Researcher: The surface this nanobody covers is a patch of strands and nearby loops, with a little helix at one side, on elongation factor Tu from Variovorax sp., possibly just one domain of it.

The target sequence is: MLTTLTTDTVVPDIVVELRLLPTSRGGRMSPIRRGEYRAVFGVEGQYFSCRLFVSMPDGMAPGEVAHFGVQFLVPQVALPFFGVGTRFTLWDHRTIGRGVVLGVPGR

The starting binder is: DVQLVESGGGSVQAGGSLRLSCAASGKSLSDYAMGWFRQAPGKEREGVAAGSSLVGRTYYADSVKGRFTVSLDNAENTVYLQMNSLKPEDTALYYCAAGGVFSGREPIEEYYAYWGQGTQVTVSS

Predicted complex (target, then binder):
């Protein structure tokens, strides 16, 4: 069933493609649950807190790829580190995924 | 926005202990990288401790390592700095700060967007 989302008037700070590592490659043991996900993106040893929304009913499973609008907790500090094409890691005490910035719509 | 209020400062004899509190309103502190900075008279402000529960790591400056401990009380939305074995050189105005970046190294002021007004700690010999 396609989940109908209420249109959010807030423009995301960046748009990304995110790939979760498979469990066999050190990824999560279970899906990221549907809903708001408090994420940490790593770039060159620095860790940037952000949020994204998992709209898939079954969550986002290890090994899956998806696109997200992302809002940083402190975008004025984070945005200089995230340009189109920037590669980053998804962190939860270790790398559990990787991604790339597809767009910076608020520019 | 996040508003931060420090408390718990005061005067103690060398070797004593104090616990500083940093209470937040508006947003949950567990989402932020939290830092403690201090500024002694005539000196530049320096980062002494930092932590991020989302990253799962903490940092302490060498001058305070083993004596200071950062902790977070999610229920009270309050970060603490436990300061033990205090020395006169720990005398300073102590600031709590919140940011969206954790580096695992000395806290960089530019990474912290929200700041408290500070609480004075005075350690007499």
């Amino acid at each position: 069933m396609l989940t109908t989302l209420t249109t959010d008037t807030v423009v995301p700070d960046i748009v990304v493609e995110l790939r979760l590592l498979p469990t066999s490659r050190g990824g999560r043991m279970s899906p990221i649950r549907r809903g708001e996900y408090r994420a940490v993106f790593g770039v060159e040893g620095q860790y940037f807190s952000c949020r994204l929304f998992v709209s898939m009913p079954d969550g986002m499973a290890p090994g899956e790829v998806a696109h997200f609008g992302v809002q940083f907790l402190v975008p004025q500090v984070a945005l200089p580190f995230f340009g189109v094409g920037t590669r980053f890691t998804l962190w939860d005490h270790r790398t559990i995924g990787r991604g790339v910035v597809l767009g910076v719509p608020g520019r | 926005d996040v508003q931060l209020v420090e408390s718990g400062g005061g005067s103690v004899q060398a070797g004593g202990s104090l616990r500083l509190s940093c209470a937040a309103s508006g947003k949950s502190l567990s989402d932020y990288a939290m830092g403690w900075f201090r500024q002694a008279p005539g000196k530049e402000r320096e980062g002494v401790a930092a932590g991020s529960s989302l990253v799962g790591r903490t940092y302490y400056a060498d001058s305070v390592k083993g004596r200071f401990t950062v902790s977070l009380d999610n229920a009270e939305n309050t970060v603490y700095l436990q300061m033990n074995s205090l020395k006169p050189e720990d005398t300073a105005l102590y600031y709590c700060a919140a940011g969206g970046v954790f580096s695992g190294r000395e806290p960089i002021e530019e990474y912290y967007a929200y700041w408290g007004q500070g609480t004075q700690v005075t350690v007499s010999s």

Modeller: All structures and changes in binding discussed here are computed, not measured. Numbering runs sequentially along each chain, with no antibody scheme. At the start, the binder's CDR1 lies by target R38 and L73, and CDR2 by V40, Y47 and W91. In CDR3, G100 and F102 form backbone hydrogen bonds with the target strand carrying Y47 and S49.

Researcher: Binder D31, in CDR1, forms salt bridges with target R38 and R51, and L54, in CDR2, touches V40. Are D31Y and L54T together expected to increase affinity?

Modeller: Yes, an increase is expected, and both are carried forward. Y31 lies against target R38, S49 and C50 and hydrogen-bonds to the last two. T54 keeps V40 and adds a backbone bond with H93, though binder V55 and R57 lose W91. The ring's broad contact may outweigh the salt bridges, but this design cannot separate the changes.

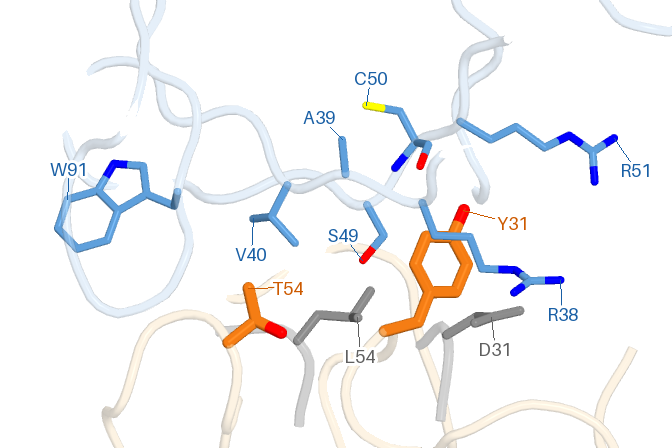
D31Y and L54T near target R38, S49, C50 and V40, with old side chains gray, new ones orange and target residues blue. Throughout, dashed lines are the polar contacts of just the one model drawn; the text counts only contacts that most of the models share.

Researcher: Besides those Y31 contacts, binder F102 rests on target Y47 and pairs with its backbone. Is Y31F with F102L predicted to be favourable or unfavourable?

Modeller: Unfavourable, so neither is kept. F31 loses the bond to target C50, L102 touches V40 and Y47, and binder T54 lets go of V40 and H93. Either the missing hydroxyl or the missing ring at 102 could be responsible.

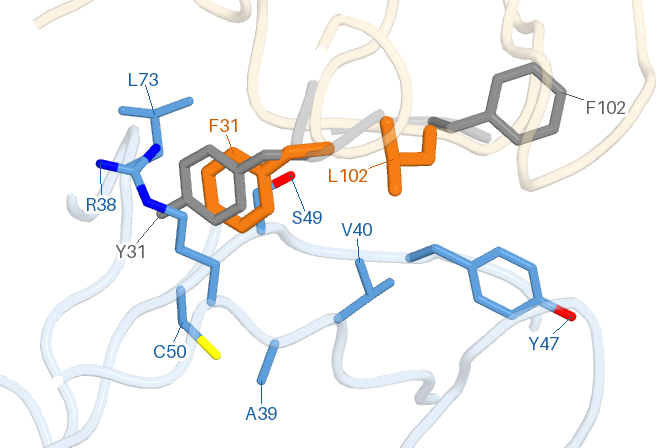
Y31F and F102L with target R38, S49, C50, V40 and Y47.

Researcher: Binder S53, in CDR2, bonds to target H93 through its backbone. Is S53E expected to keep, gain or lose binding?

Modeller: It is likely to gain binding, and it joins the best design so far. E53 retains that bond and adds one from its side chain, probably because the longer carboxylate can reach the histidine.

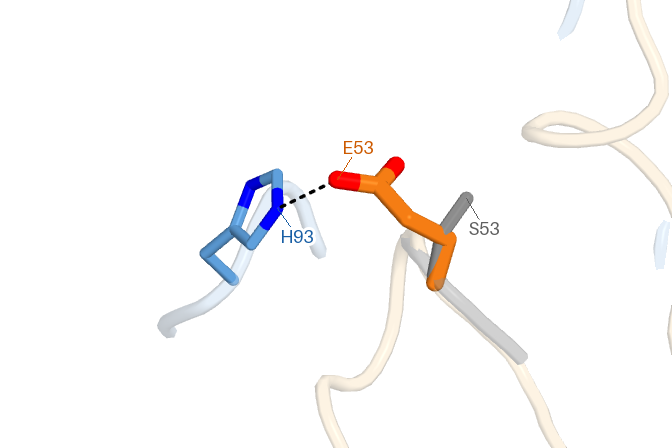
S53E beside target H93.

Researcher: Back to binder F102, against target Y47. Is F102H a stronger predicted binder than the best design so far?

Modeller: Yes, much stronger, and it is carried forward. H102 keeps the Y47 contacts, touches V40 and hydrogen-bonds to target S49. CDR2 adjusts too: T54 bonds to target W91 and R57 to the G45 backbone, while E53 loses its backbone bond. Histidine seems to suit a spot that needs both a flat ring and a polar partner for serine.

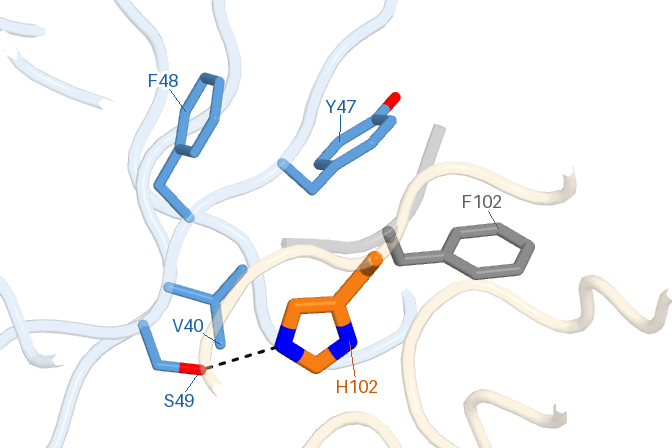
F102H among target V40, Y47, F48 and S49.

Researcher: Binder Y31 now covers target R38, A39, S49 and C50. Is Y31F alone expected to increase affinity?

Modeller: No; little change is expected, and Y31 stays. F31 covers the same residues plus R51, without the bond to C50. The hydroxyl looks dispensable, which points to F102L as the likelier cause of the earlier paired loss.

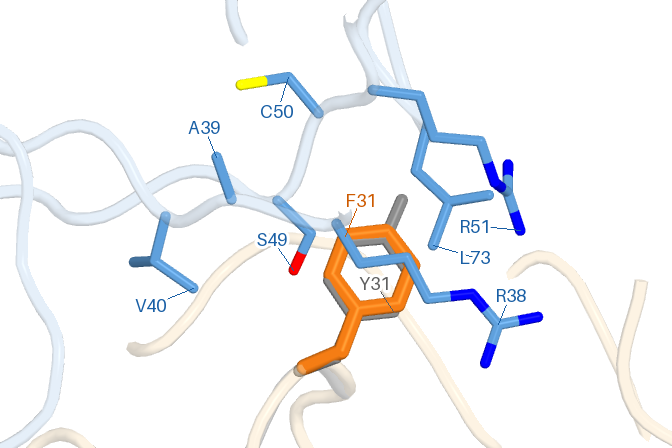
Y31F with target R38, A39, S49, C50 and R51.

Researcher: Binder E53 leans on target H93 and hydrogen-bonds to it. Is the reversal E53S predicted to be favourable or unfavourable?

Modeller: Unfavourable, so E53 remains. Serine offers H93 only a backbone bond. Glutamate is preferred with either phenylalanine or histidine at 102, which supports a real contribution from its side chain.

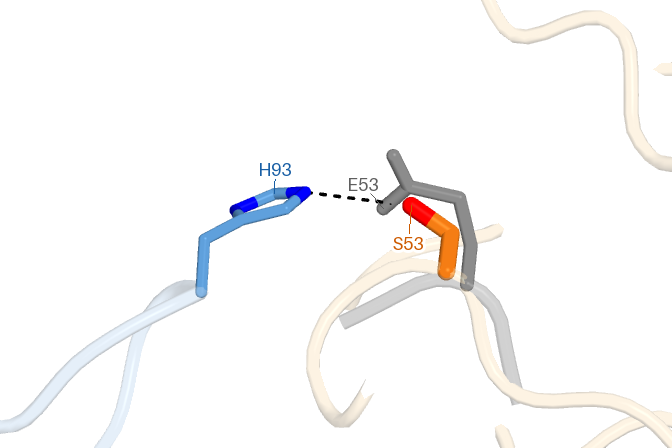
E53S next to target H93.

Researcher: Binder Y31 spans the target from R38 to C50 on the neighbouring stretch of strand. Is Y31I expected to keep, gain or lose binding?

Modeller: It is likely to lose binding and is dropped. I31 keeps R38 and the backbone bond to S49 but gives up A39 and C50. A new salt bridge from binder K27 to target E36 does not compensate. Being hydrophobic seems insufficient without a ring's reach and flat face.

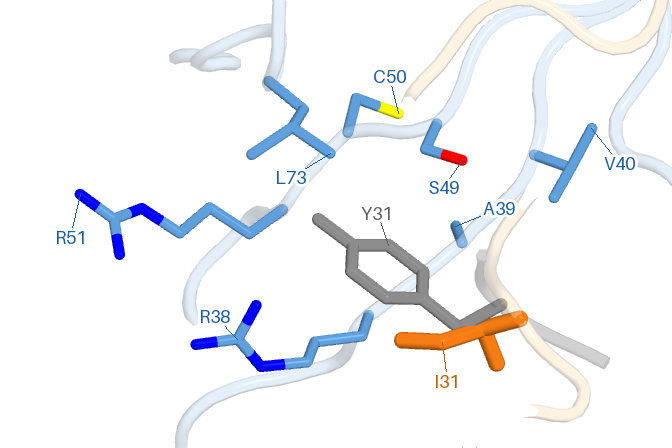
Y31I near target R38, A39, S49 and C50.

Researcher: Binder T54 bonds to target W91 and H93, while H102 touches V40 and Y47 and bonds to S49. Is T54L with H102L a stronger predicted binder than the best design so far?

Modeller: No, much weaker, and both are discarded. L54 touches just V40, L102 retains only the backbone pairing with Y47, and binder R57 loses G45. Leucine side chains cannot hydrogen-bond, a plausible cause, though each change's share is unclear.

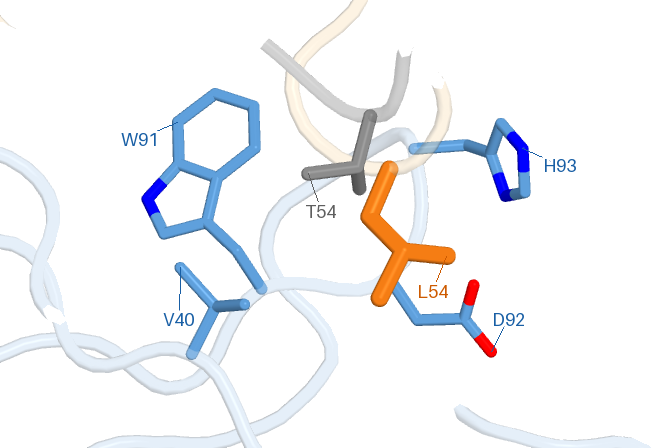
T54L with target V40, W91, D92 and H93.

Researcher: In CDR3, G100 pairs with the backbone of target S49, and V101 sits against F48 and V77. Are G100L and V101L expected to increase affinity?

Modeller: No; a large decrease is expected, so neither is adopted. L100 keeps the pairing and reaches target F48, F72, L73, V74 and V77, while L101 trades V77 for Q46. The added contacts do not explain the loss. Extra bulk may crowd the strand pairing, or the loop may need glycine's flexibility.

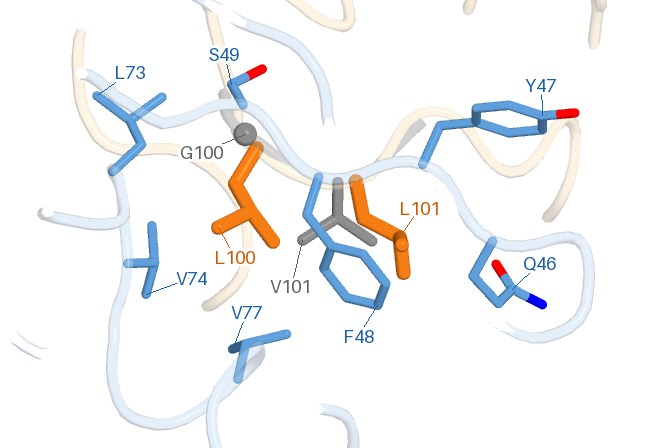
G100L and V101L among target Q46, F48, S49, L73, V74 and V77.

Researcher: Binder Y31 lies across target R38, A39, S49 and C50. Is restoring aspartate, Y31D, predicted to be favourable or unfavourable?

Modeller: Strongly unfavourable, and Y31 is retained. D31 regains a salt bridge with R38 but loses the ring's coverage. The binder shifts, and CDR2 loses its bonds to target W91 and G45. Despite the nearby arginines, an aromatic side chain appears to seat the binder better than a charge does.

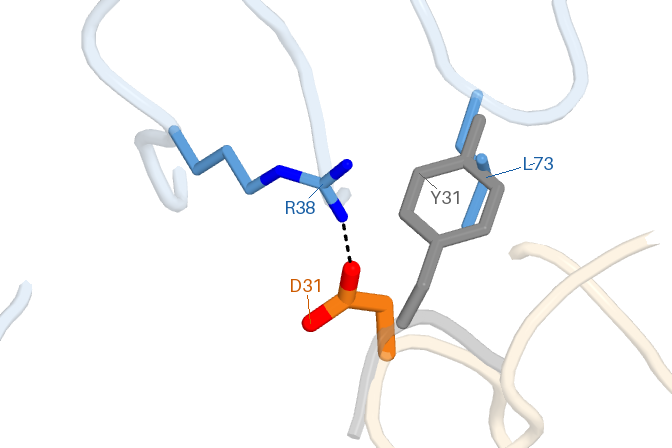
Y31D with target R38 and L73, the old binder laid onto the new pose.

Researcher: Binder H102 contacts target V40, Y47 and S49. Is H102L by itself expected to keep, gain or lose binding?

Modeller: It is likely to lose a great deal, so H102 stays. L102 holds Y47 but not V40 or S49, and the same CDR2 bonds to W91 and G45 disappear. Histidine's polar ring may help position the neighbouring loop. This change could account for the loss seen alongside T54L, leaving the role of T54 unresolved.

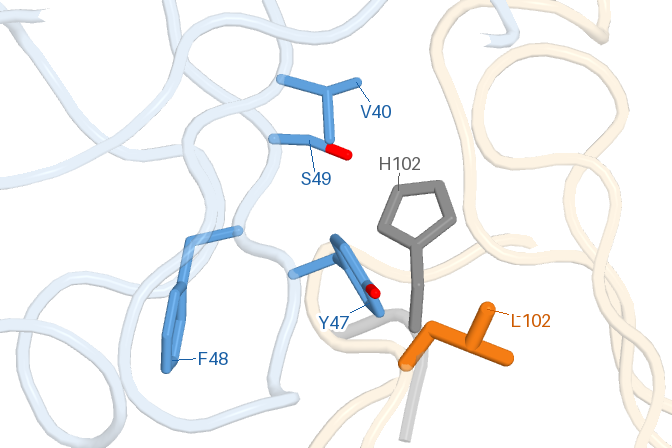
H102L near target V40, Y47, F48 and S49.

Researcher: Binder Y31 bonds to target S49 and C50, and S103, in CDR3, only grazes Q46. Is Y31F with S103G a stronger predicted binder than the best design so far?

Modeller: No, about equivalent, and neither is taken up. F31 behaves as before, G103 has no lasting target contact, and binder R105 picks up a bond to Q46. Since Y31F alone looks neutral, the serine probably contributes little.

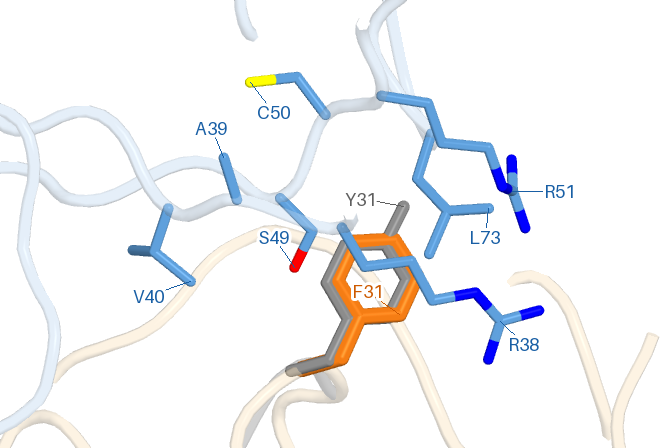
Y31F beside target R38, A39, S49, C50 and R51.

Researcher: Binder Y111, in CDR3, rests against V77 in the target's helix. Is Y111D expected to increase affinity?

Modeller: No; essentially no change is expected, and Y111 stays. D111 just brushes target V74 and V77. Tolerance of so drastic a swap suggests that this ring is peripheral.

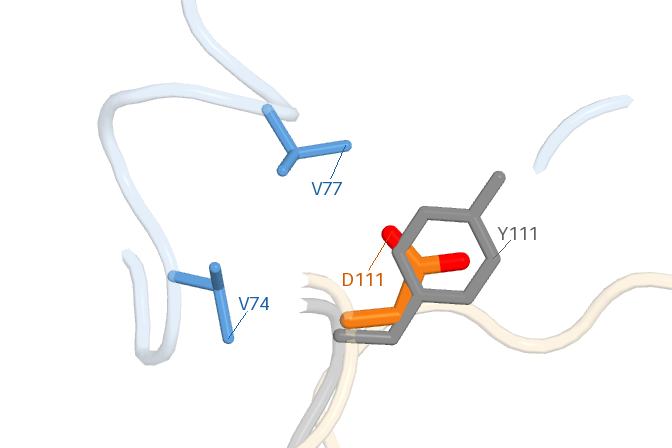
Y111D by target V74 and V77.

Researcher: Binder S30, in CDR1, has only faint contact with target V40 and H93. Is S30N predicted to be favourable or unfavourable?

Modeller: Neither; it looks neutral and is not kept. N30 is just as loosely engaged, so its amide apparently finds no useful partner.

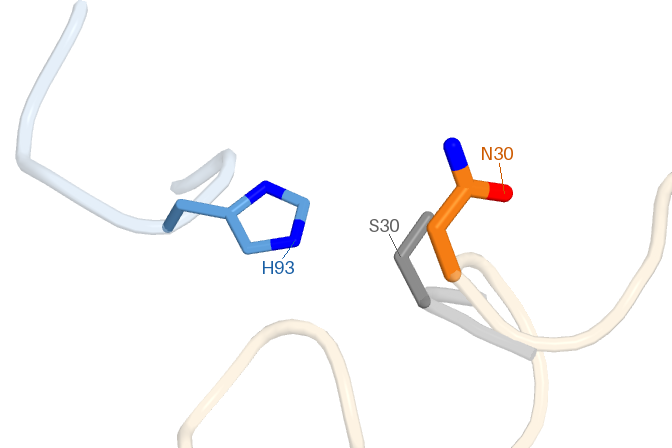
S30N near target H93.

Researcher: Take that same S30 with binder G99, which skims target S49 and L73 from CDR3. Is S30T with G99M expected to keep, gain or lose binding?

Modeller: It is likely to lose heavily, and both are dropped. The binder cannot be placed reliably, so there are no trustworthy new contacts. Since position 30 accepts asparagine, I suspect methionine does not fit where glycine sits, but threonine is not ruled out.

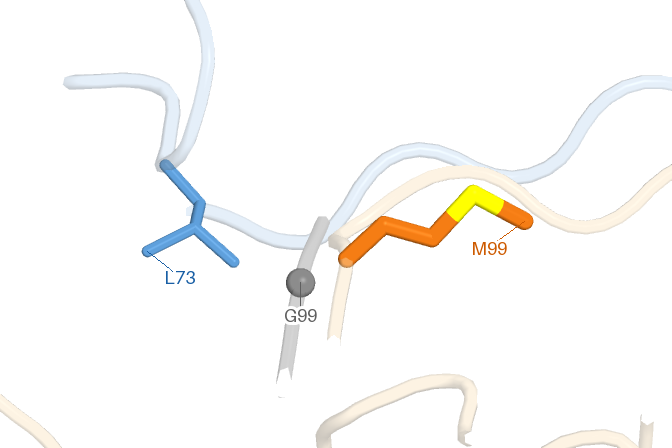
G99M with target L73.

Researcher: Binder Y32, in CDR1, lies against target L73. Is Y32G a stronger predicted binder than the best design so far?

Modeller: No, much weaker, and Y32 is kept. Here too the binding position is uncertain, so any reason is tentative. Glycine removes the ring that covers L73 and may also loosen the loop presenting Y31.

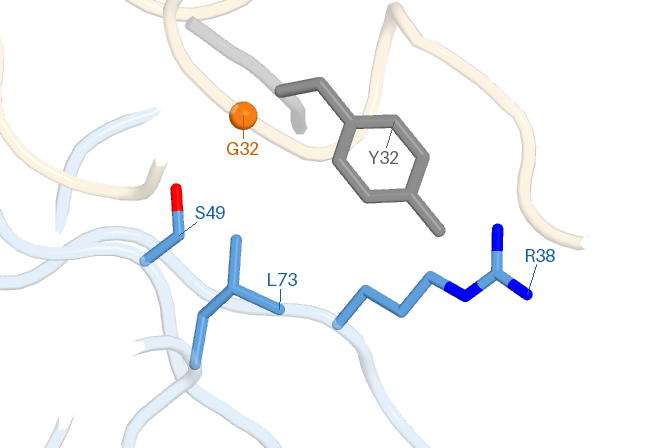
Y32G near target R38, S49 and L73.

Researcher: Binder R57, in CDR2, bonds to the backbone of target G45 and lies along Y47, while Y111 touches V77. Are R57K and Y111Q expected to increase affinity?

Modeller: No; no real change is expected, so the best design so far stands. K57 keeps the G45 bond without the Y47 contact, and Q111 merely skirts V74 and V77. Lysine seems an adequate donor, and position 111 again looks tolerant.

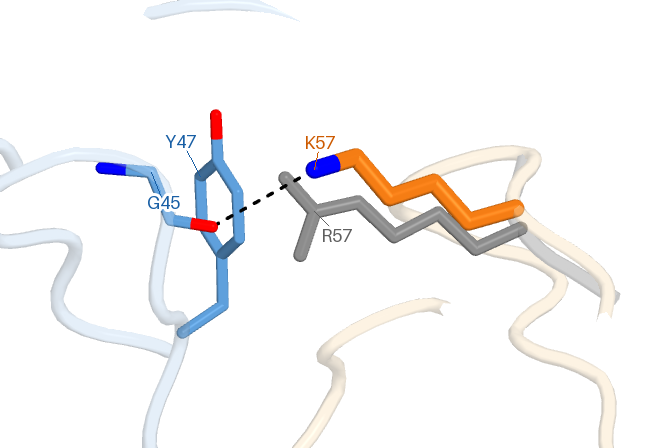
R57K with target G45 and Y47.

Researcher: In CDR3, P107 has no persistent target contact, and E110 lightly touches target V74, Q76 and V77. Is P107A with E110M predicted to be favourable or unfavourable?

Modeller: Favourable, and both are carried forward. M110 settles against V77, while A107 stays clear of the target. Methionine plausibly suits this valine-rich spot better than a carboxylate, but removing proline could also help the loop, so neither gets sole credit.

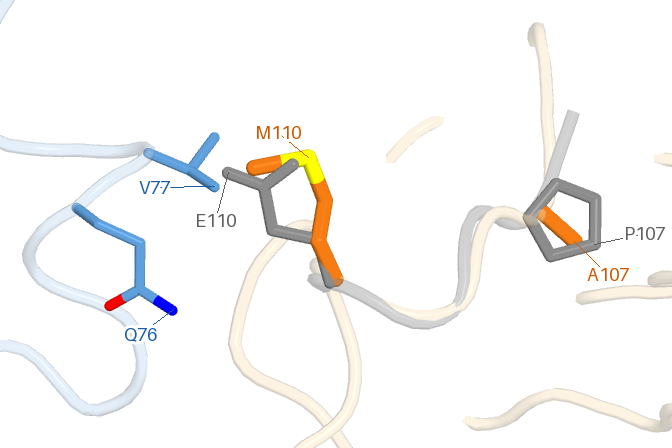
E110M and P107A with target Q76 and V77.

Researcher: Which design is best overall?

Modeller: That one, combining D31Y, S53E, L54T, F102H, P107A and E110M. It is predicted to bind far better than the start, with a confidently modelled interface.

Its sequence is: DVQLVESGGGSVQAGGSLRLSCAASGKSLSYYAMGWFRQAPGKEREGVAAGSETVGRTYYADSVKGRFTVSLDNAENTVYLQMNSLKPEDTALYYCAAGGVHSGREAIEMYYAYWGQGTQVTVSS

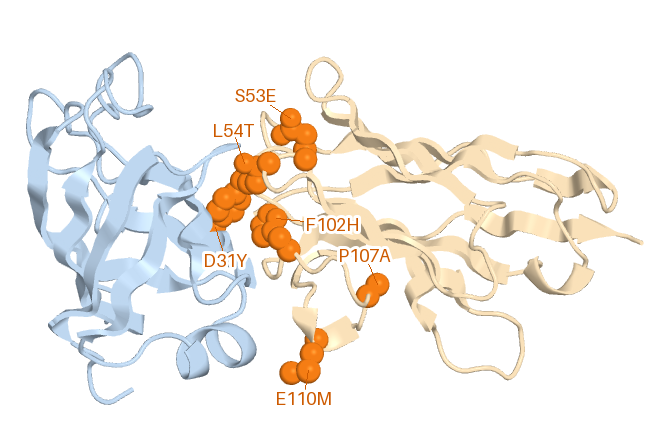
The whole final complex, with the target pale blue, the binder pale orange and side chains that differ from the start as orange spheres.

Researcher: What does this target want from a binder?

Modeller: The predictions favour an interface built around the target strand from Y47 to C50. Binder positions 100 and 102 pair with its backbone, and histidine is the best side chain tried at 102, offering a ring to V40 and Y47 and a hydrogen bond to S49. Position 31 wants an aromatic ring, tyrosine or phenylalanine, across target R38, A39, S49 and C50. Y32 is worth keeping over L73, and glutamate at 53 suits H93. T54 and the A107 and M110 pair belong to the favoured design, but their individual worth is unproven. Position 111 is tolerant, and modest swaps at 30, 57 and 103 look neutral.

The predictions argue against aspartate or isoleucine at 31, leucine at 102, serine at 53 and glycine at 32. They also caution against enlarging the small residues from 99 to 101, although those changes appear only in pairs. An extra salt bridge or more hydrophobic contact does not by itself improve predicted binding here.